# Redesigning a minibinder against a DUF4174 domain-containing protein

The target was a DUF4174 domain-containing protein from Gammaproteobacteria.

Target sequence: MNMIRHTALLLLGILVITTVEARTMNSLSDLQWQNRIILVGNPESKGEAIEALNRFRDGIEERDIAWFVVDEESVESNINGLTAALSESVRARLNEGQTEVILIGKDGGVKDRGRQLDMDHLFSLIDSMPMRIREMKQQKD

Starting binder sequence: DDEIEEDIEEDFEAFAYESQDSSSNFTNEEDFIIALEEYLKYLQNKYKGNPKVVKKIDKIFRRVIKKTYKKIFQ

Structure prediction before any mutation:
Amino acid sequence: MNMIRHTALLLLGILVITTVEARTMNSLSDLQWQNRIILVGNPESKGEAIEALNRFRDGIEERDIAWFVVDEESVESNINGLTAALSESVRARLNEGQTEVILIGKDGGVKDRGRQLDMDHLFSLIDSMPMRIREMKQQKD
Amino acid sequence: DDEIEEDIEEDFEAFAYESQDSSSNFTNEEDFIIALEEYLKYLQNKYKGNPKVVKKIDKIFRRVIKKTYKKIFQ
Repeated sequence: MNMIRHTALLLLGILVITTVEARTMNSLSDLQWQNRIILVGNPESKGEAIEALNRFRDGIEERDIAWFVVDEESVESNINGLTAALSESVRARLNEGQTEVILIGKDGGVKDRGRQLDMDHLFSLIDSMPMRIREMKQQKD
Repeated sequence: DDEIEEDIEEDFEAFAYESQDSSSNFTNEEDFIIALEEYLKYLQNKYKGNPKVVKKIDKIFRRVIKKTYKKIFQ
């Protein structure tokens, strides 16, 4: 008696649910409040920098770190869907041709500058920050 | 509900204190208030699914300003 109408309404409901898409990141400001940021500019070896970051993957995820490794040819990141706009935003924060490592807090402020990627140092610094201390306190329970 | 309000206030305070450590962030009171207002907007969007919390966020913001201003600008 009208089973076809009920089936059609169900199919329409399913189609509406499937239209939700993930956010696109077009600037470092889109990461503010959600991520800490590590910028690795012009490392002596891009492959070794990326390998080091991958070794610390669990600690990076725990601290909400988005990382970017940048040289003249490319920008690499742990962010899915890296856009040309986001890459340009990253380059704007770095000095051309200079080897540097920059830590940016969730508030968008620069927290550290150096020449070497030292993940133990960066984690120690992050773990001393008020927002990180608050996060760790919430995670224990 | 009330536990969420305390969590929001503590998160807001942690933001305020962490932001003062940036070498260029707070050259004056106006810049401090602007930074806190930007964080307020972030929190209002984050908690938009909880109308009771959204209504209280302005009160929390005013308390955090009063509490942190003395420590930062004394």

None of these binders was made or assayed; every structure and binding effect is a computed prediction.

## Mutant 1

The first replacements were D7A, E18F, E38R and Y39W. In the starting binder, D7 formed a salt bridge with target R134, while E18 lay against target M129, P130 and M131 and hydrogen-bonded to K111 and M131. Y39 rested on target W33, which E38 only grazed.

For predicted binding, this set was very harmful, so the starting design remained the incumbent. The mutant could not be placed reliably on the target. Phenylalanine cannot accept hydrogen bonds as glutamate does, which may have contributed.

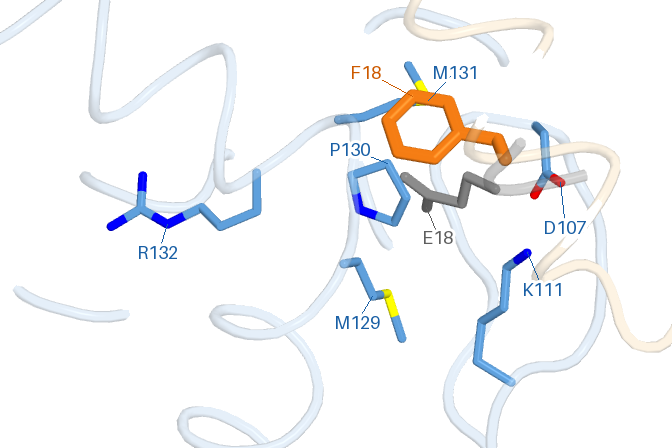
E18F laid onto the earlier pose, with the old side chain gray, the new one orange and target residues, including K111 and M131, blue. These views use one predicted model apiece and draw its polar contacts as dashes; the text goes by what most predictions agree on, which may be fewer bonds.

## Mutant 2

D7E, E18D and S22G altered the salt bridge to target R134, the acid beside target M131 and a loop serine that hydrogen-bonded to target K111.

Compared with the incumbent, this binder showed a large loss of predicted affinity and was discarded. No dependable complex emerged to explain why. Both acids kept their charge, so altered reach or a looser loop may have mattered.

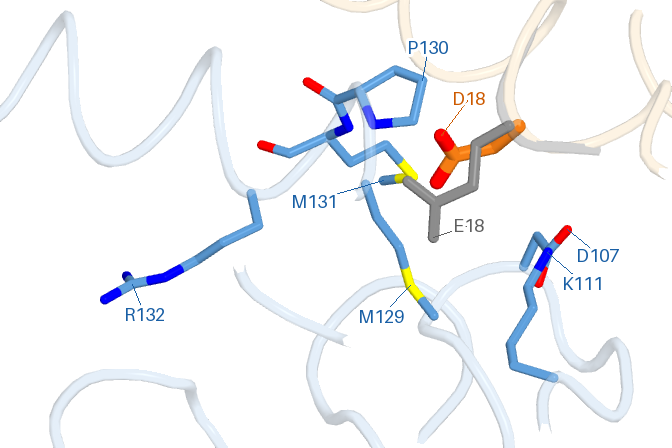
E18D superimposed on the earlier pose, near target K111, M129, P130 and M131.

## Mutant 3

Next came A14Y, Y39I and Y42L. A14, in the first helix, nestled against target P130, M131 and R134, and both tyrosines, in the second helix, leaned on target W33.

Versus the incumbent, the mutant was predicted to bind far worse and was dropped. Its position was unresolved. Tyrosine may have been too bulky at position 14, or target W33 may have needed aromatic partners.

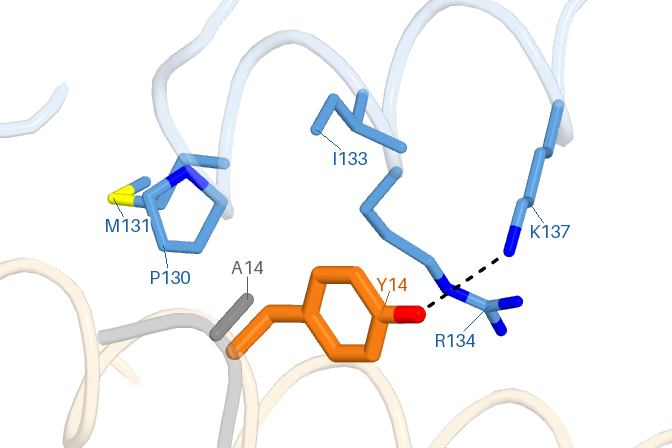
A14Y beside target P130, M131 and R134.

## Mutant 4

This mutant combined E10R, F15I, E38D and Y39L. E10 had paired with target R134, and F15 had touched target W33, D107 and M131. Y39 and, marginally, E38 also met that tryptophan.

Following these replacements, the modelled complex showed impaired binding, and the incumbent stayed. Without a trustworthy pose the cause was unclear, although losing the Y39 ring was again a candidate.

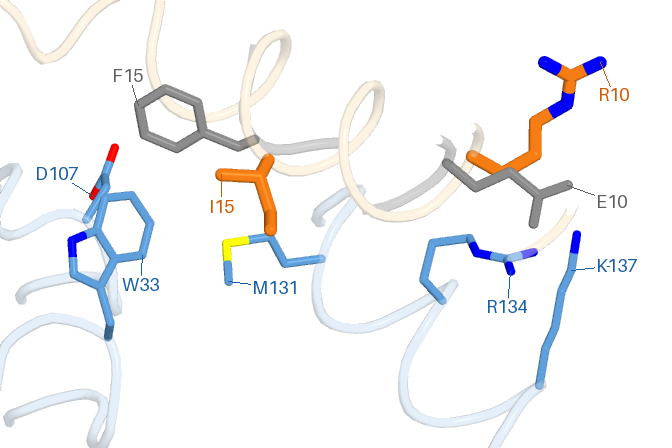
F15I and E10R with target W33, D107, M131 and R134.

## Mutant 5

E10K reversed the charge of a residue paired with target R134, and S23E changed a loop serine that had no stable contact.

For predicted binding, the pair was beneficial, and this mutant became the incumbent. The binder shifted, and E23 settled against target V110 and R113, making a backbone-to-backbone hydrogen bond with the valine and a salt bridge with the arginine. K10 lay against the like-charged target R134, to which D7 lost its backbone hydrogen bond. The new loop anchor probably outweighed those costs.

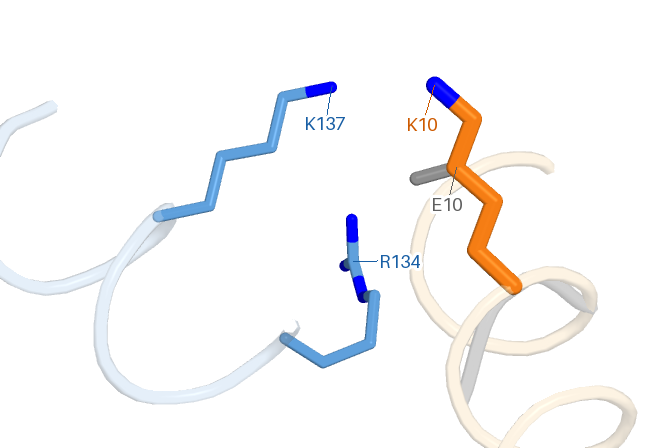
E10K near target R134 and K137, with the old binder laid onto the new pose.

## Mutant 6

E23Q, Y42F, Q44E and R62Y were tried together. E23 had held target V110 and R113, Y42 had touched target W33, and the other two made no lasting contact.

Relative to the incumbent, this binder showed a steep loss of computed affinity and was rejected. It had no reliable placement. Neutralizing E23 would remove the salt bridge to target R113, a plausible cause that was not tested alone.

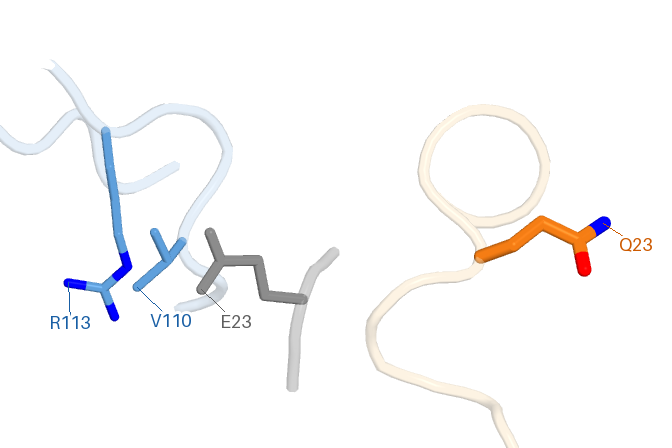
E23Q overlaid on the earlier pose, beside target V110 and R113.

## Mutant 7

The replacements were K10E, Y17L, E37K and K41A. K10 had lain against target R134 and Y17 had brushed target P130, while E37 and K41 had no steady partners.

Versus the incumbent, the mutant was expected to bind worse and was set aside. In a shifted pose, E10 regained its salt bridge with target R134 and L17 rested on target P130. These apparently favorable contacts did not explain the result.

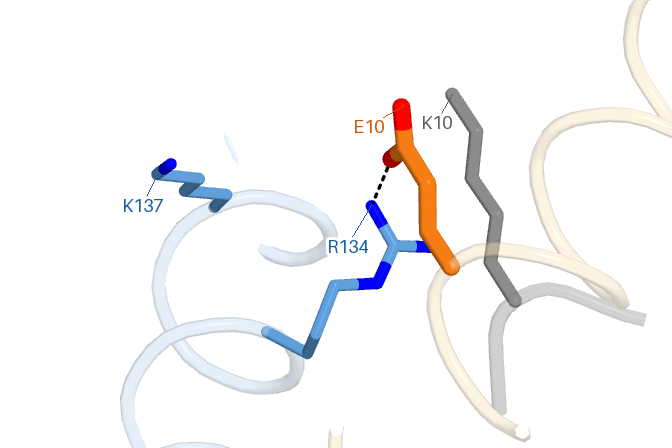
K10E with target R134 and K137.

## Mutant 8

This mutant carried F15A, D21Q, S22G and Y42F. F15 had contacted target W33, D107 and M131, S22 target G109, and Y42 target W33. D21 had no regular partner.

Following these replacements, the complex showed improved predicted binding, and all were carried forward. The pose moved, with A15 still touching target W33 and M131. Q21 met target P130 and made a backbone hydrogen bond to target K111, G22 skimmed the surface, and F42 reached target Q34 as well as W33.

Elsewhere, A35 gained a backbone hydrogen bond to target W33, and E18 no longer sat near the like-charged target D107. Removing the bulky F15 ring may have let the binder seat better, though no replacement could be credited alone.

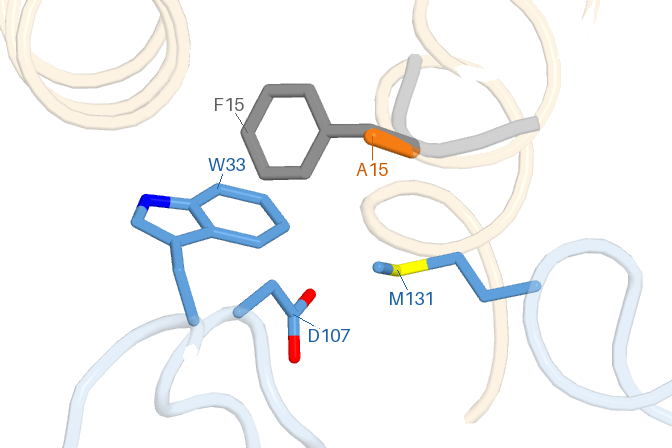
F15A among target W33, D107 and M131.

## Mutant 9

D7A, E18D and Q20A all fell in the first helix. In the incumbent, D7 held target R134 by a salt bridge and a backbone hydrogen bond, E18 engaged target K111 and M129 through M131, and Q20 was unengaged.

For modelled binding, the combination was beneficial, making this the new incumbent. A7 kept the backbone bond, and D18 kept the hydrogen bonds to target K111 and M131. Y17 settled on target P130, Q21 moved from there to target M129, and E38 reached target Q32.

The shorter acid may have drawn the helix closer. Both D7A and E18D had appeared in rejected mutants, so their effects probably depended on the surrounding sequence.

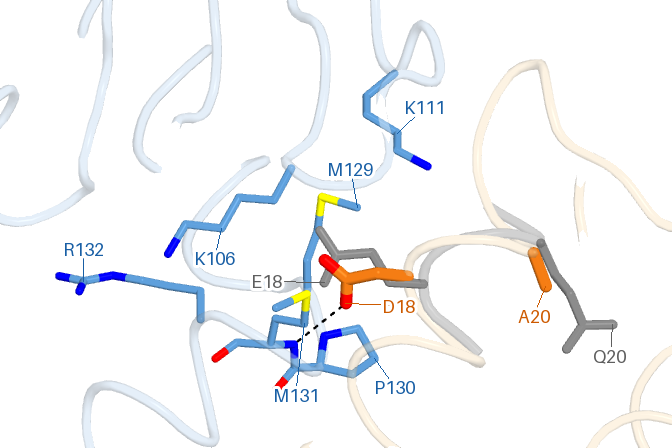
E18D and Q20A near target K111, M129, P130 and M131.

## Mutant 10

K10A, G22D and E23Y changed a lysine resting on target R134, a glycine skimming target V110 and K111, and the glutamate paired with target R113.

Compared with the incumbent, this binder lost predicted affinity and was not kept. A10 still touched target R134, but D22 found no partner, and Y23 lay on target K111 without the bonds to V110 and R113. Q21 lost its hold on target K111 and M129, although F26 gained contact with target D107. Releasing the loop anchor was the likely cost.

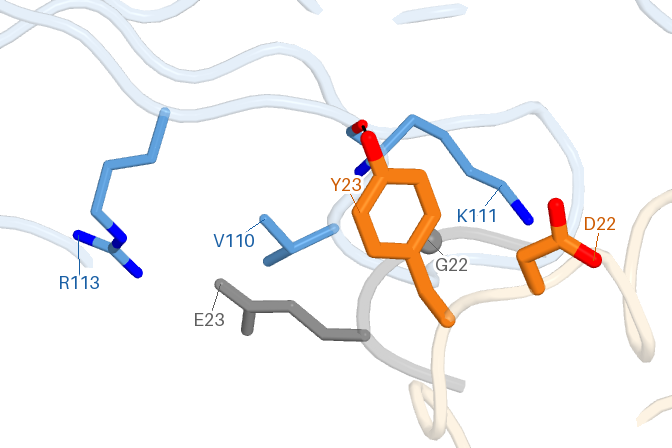
E23Y and G22D with target V110, K111 and R113.

## Mutant 11

F26V changed a loop residue with no stable contact, and A35K changed a second-helix residue that made a backbone hydrogen bond to target W33.

Versus the incumbent, the mutant was predicted to bind better and took its place. K35 lay against target D107 and formed a salt bridge, while V26 remained unengaged. The new charge pair probably outweighed the packing that S19 lost with target D107, and D18 and Q21 with target M129, although F26V may also have contributed.

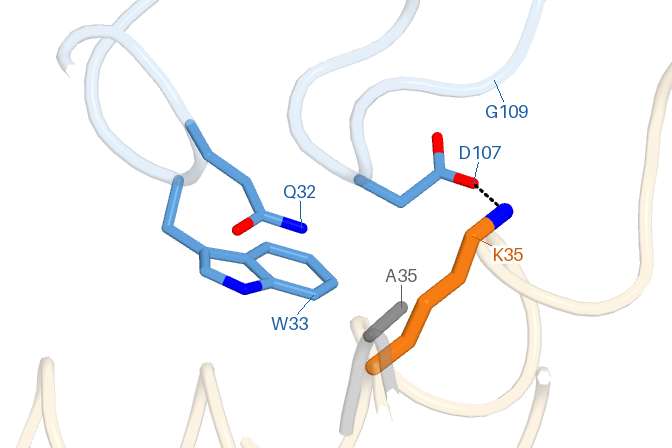
A35K beside target Q32, W33, D107 and G109.

## Mutant 12

D58N and K71I replaced third-helix residues that made no sustained contact with the target.

Following these replacements, computed binding was essentially unchanged, and the incumbent was retained. Neither new residue engaged the target, which probably explained the indifference.

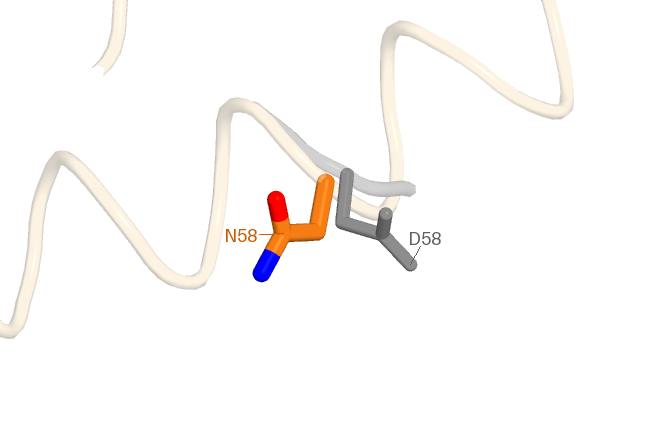
D58N, with no target residue near enough to draw.

## Mutant 13

This set comprised A7S, A14M, S19E and E38Q. A7 had a backbone hydrogen bond to target R134, and A14 sat on target P130 and M131. S19 grazed target W33 and D107, and E38 grazed target Q32 and W33.

For predicted binding, the set was harmful and was discarded. S7 and M14 added contacts with target R134, and Q38 hydrogen-bonded to target Q32. However, E19 pressed against target W33 and D107, and K35 lost its salt bridge. Placing an acid beside target D107 may have disrupted that pairing.

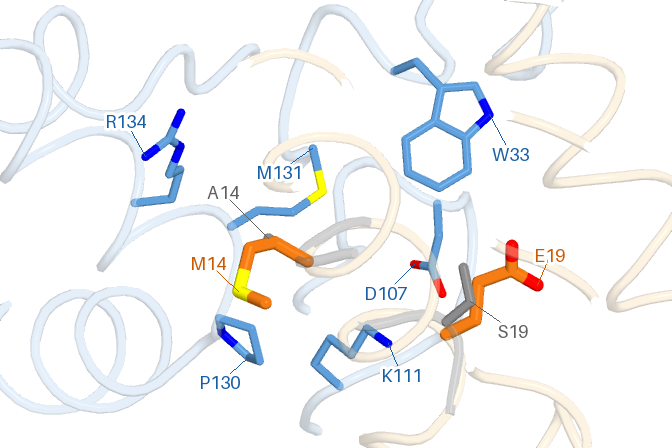
A14M and S19E with target W33, D107, P130, M131 and R134.

## Mutant 14

D11N, A15T, Q21L and K35R came next. D11 had a salt bridge with target R134 and a hydrogen bond to target Q138. A15 touched target W33 and M131, Q21 bonded to target K111, and K35 paired with target D107.

Relative to the incumbent, this binder showed lower expected affinity and was dropped. T15, L21 and R35 preserved the main interactions at their positions. N11 offered only a hydrogen bond to target R134, and A7 lost its own bond to that arginine, so the missing charge at position 11 was the likeliest cause.

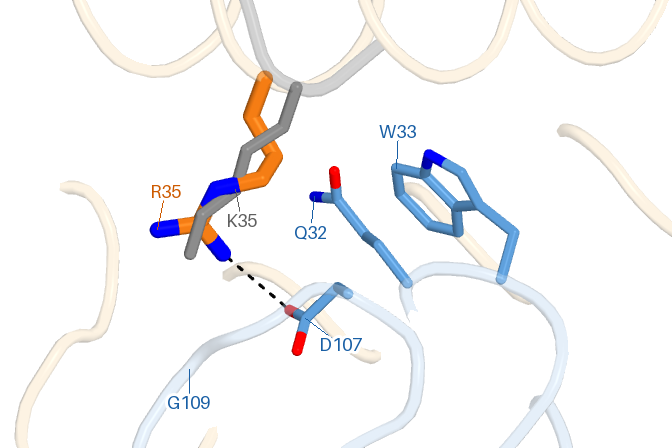
K35R near target Q32, W33 and D107.

## Mutant 15

N25A in the loop and E37K in the second helix replaced residues without steady target partners.

Versus the incumbent, the mutant was predicted to bind about equally well and was not adopted. Neither new side chain engaged the target. S24 picked up contacts with target G109 and V110, and K35 with target W33, to no evident benefit.

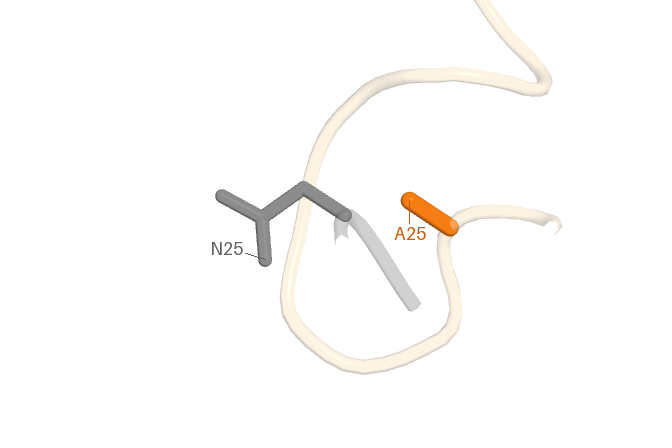
N25A, with no target residue within drawing range.

## Mutant 16

D11Q replaced the acid holding target R134 and Q138, and Y17R replaced the ring lying on target P130.

Following this pair, the modelled complex showed impaired binding, so the incumbent stood. R17 still met target P130, but Q11 only brushed its former partners, and A7 again lost its bond to target R134. As in mutant 14, this suggested that position 11 needed a negative charge.

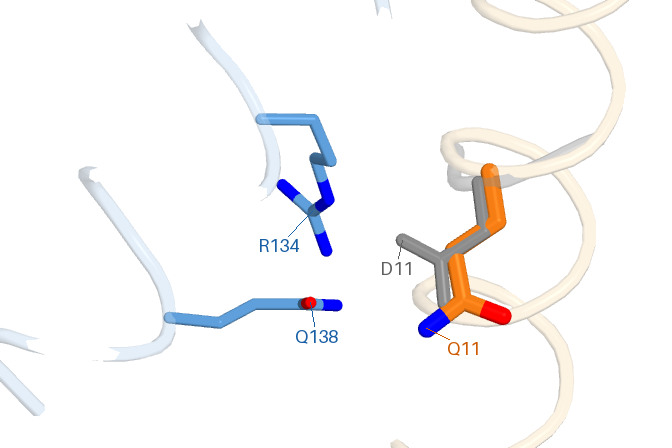
D11Q beside target R134 and Q138.

## Mutant 17

K10Y, A14F, D18W and E23R were introduced together. K10 had rested on target R134 and A14 on target P130 and M131. D18 had hydrogen-bonded to target K111 and M131, and E23 had paired with target R113.

For predicted binding, the combination was severely harmful and was rejected. No convincing pose was found. Large rings at positions 14 and 18 may have crowded the target, and R23 may have repelled target R113.

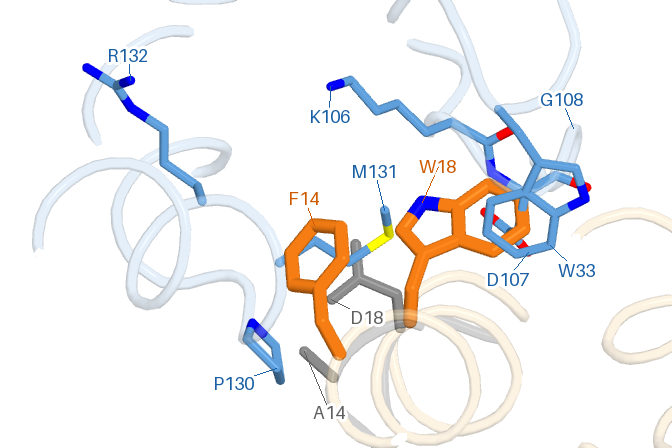
A14F and D18W laid onto the earlier pose, near target D107, P130 and M131.

## The resulting design and what the target wants

Mutant 11 was the best overall, with a confidently modelled interface and far better predicted binding than the start. It carried D7A, E10K, F15A, E18D, Q20A, D21Q, S22G, S23E, F26V, A35K and Y42F.

Final binder sequence: DDEIEEAIEKDFEAAAYDSAQGESNVTNEEDFIIKLEEYLKFLQNKYKGNPKVVKKIDKIFRRVIKKTYKKIFQ

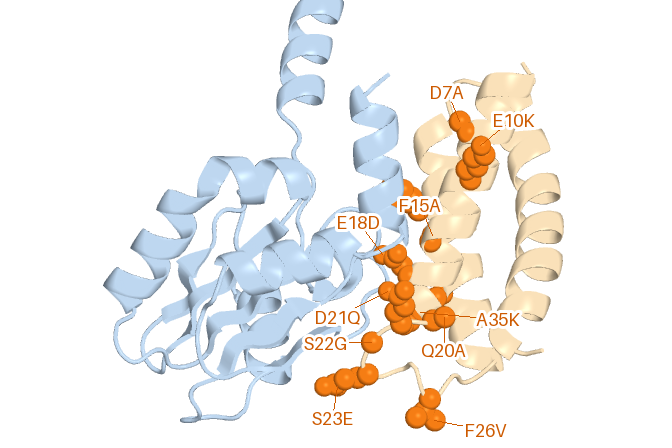
The final complex, with the target pale blue, the binder pale orange and side chains that differ from the start as orange spheres.

The predictions favored well-placed opposite charges: binder D11 for target R134, binder E23 for target R113, and binder K35 for target D107. They also favored an acid at binder position 18, aspartate in the final context, to hydrogen-bond with the backbone of target M131.

Around target P130, M131 and W33, the preferred binder had small alanines at positions 14 and 15, with Y17 on the proline and the aromatic Y39 and F42 on the tryptophan. Binder positions 7 and 21 made backbone hydrogen bonds with more than one kind of side chain, and position 10 could lie against target R134 without a salt bridge.

The predictions disfavored mutants that put bulk at binder position 14 or 18, removed the charge at 11 or 23, replaced Y39, or added an acid at 19 beside target D107. Replacements confined to residues outside the interface made little difference. Because every mutant combined replacements, each of these preferences is an inference.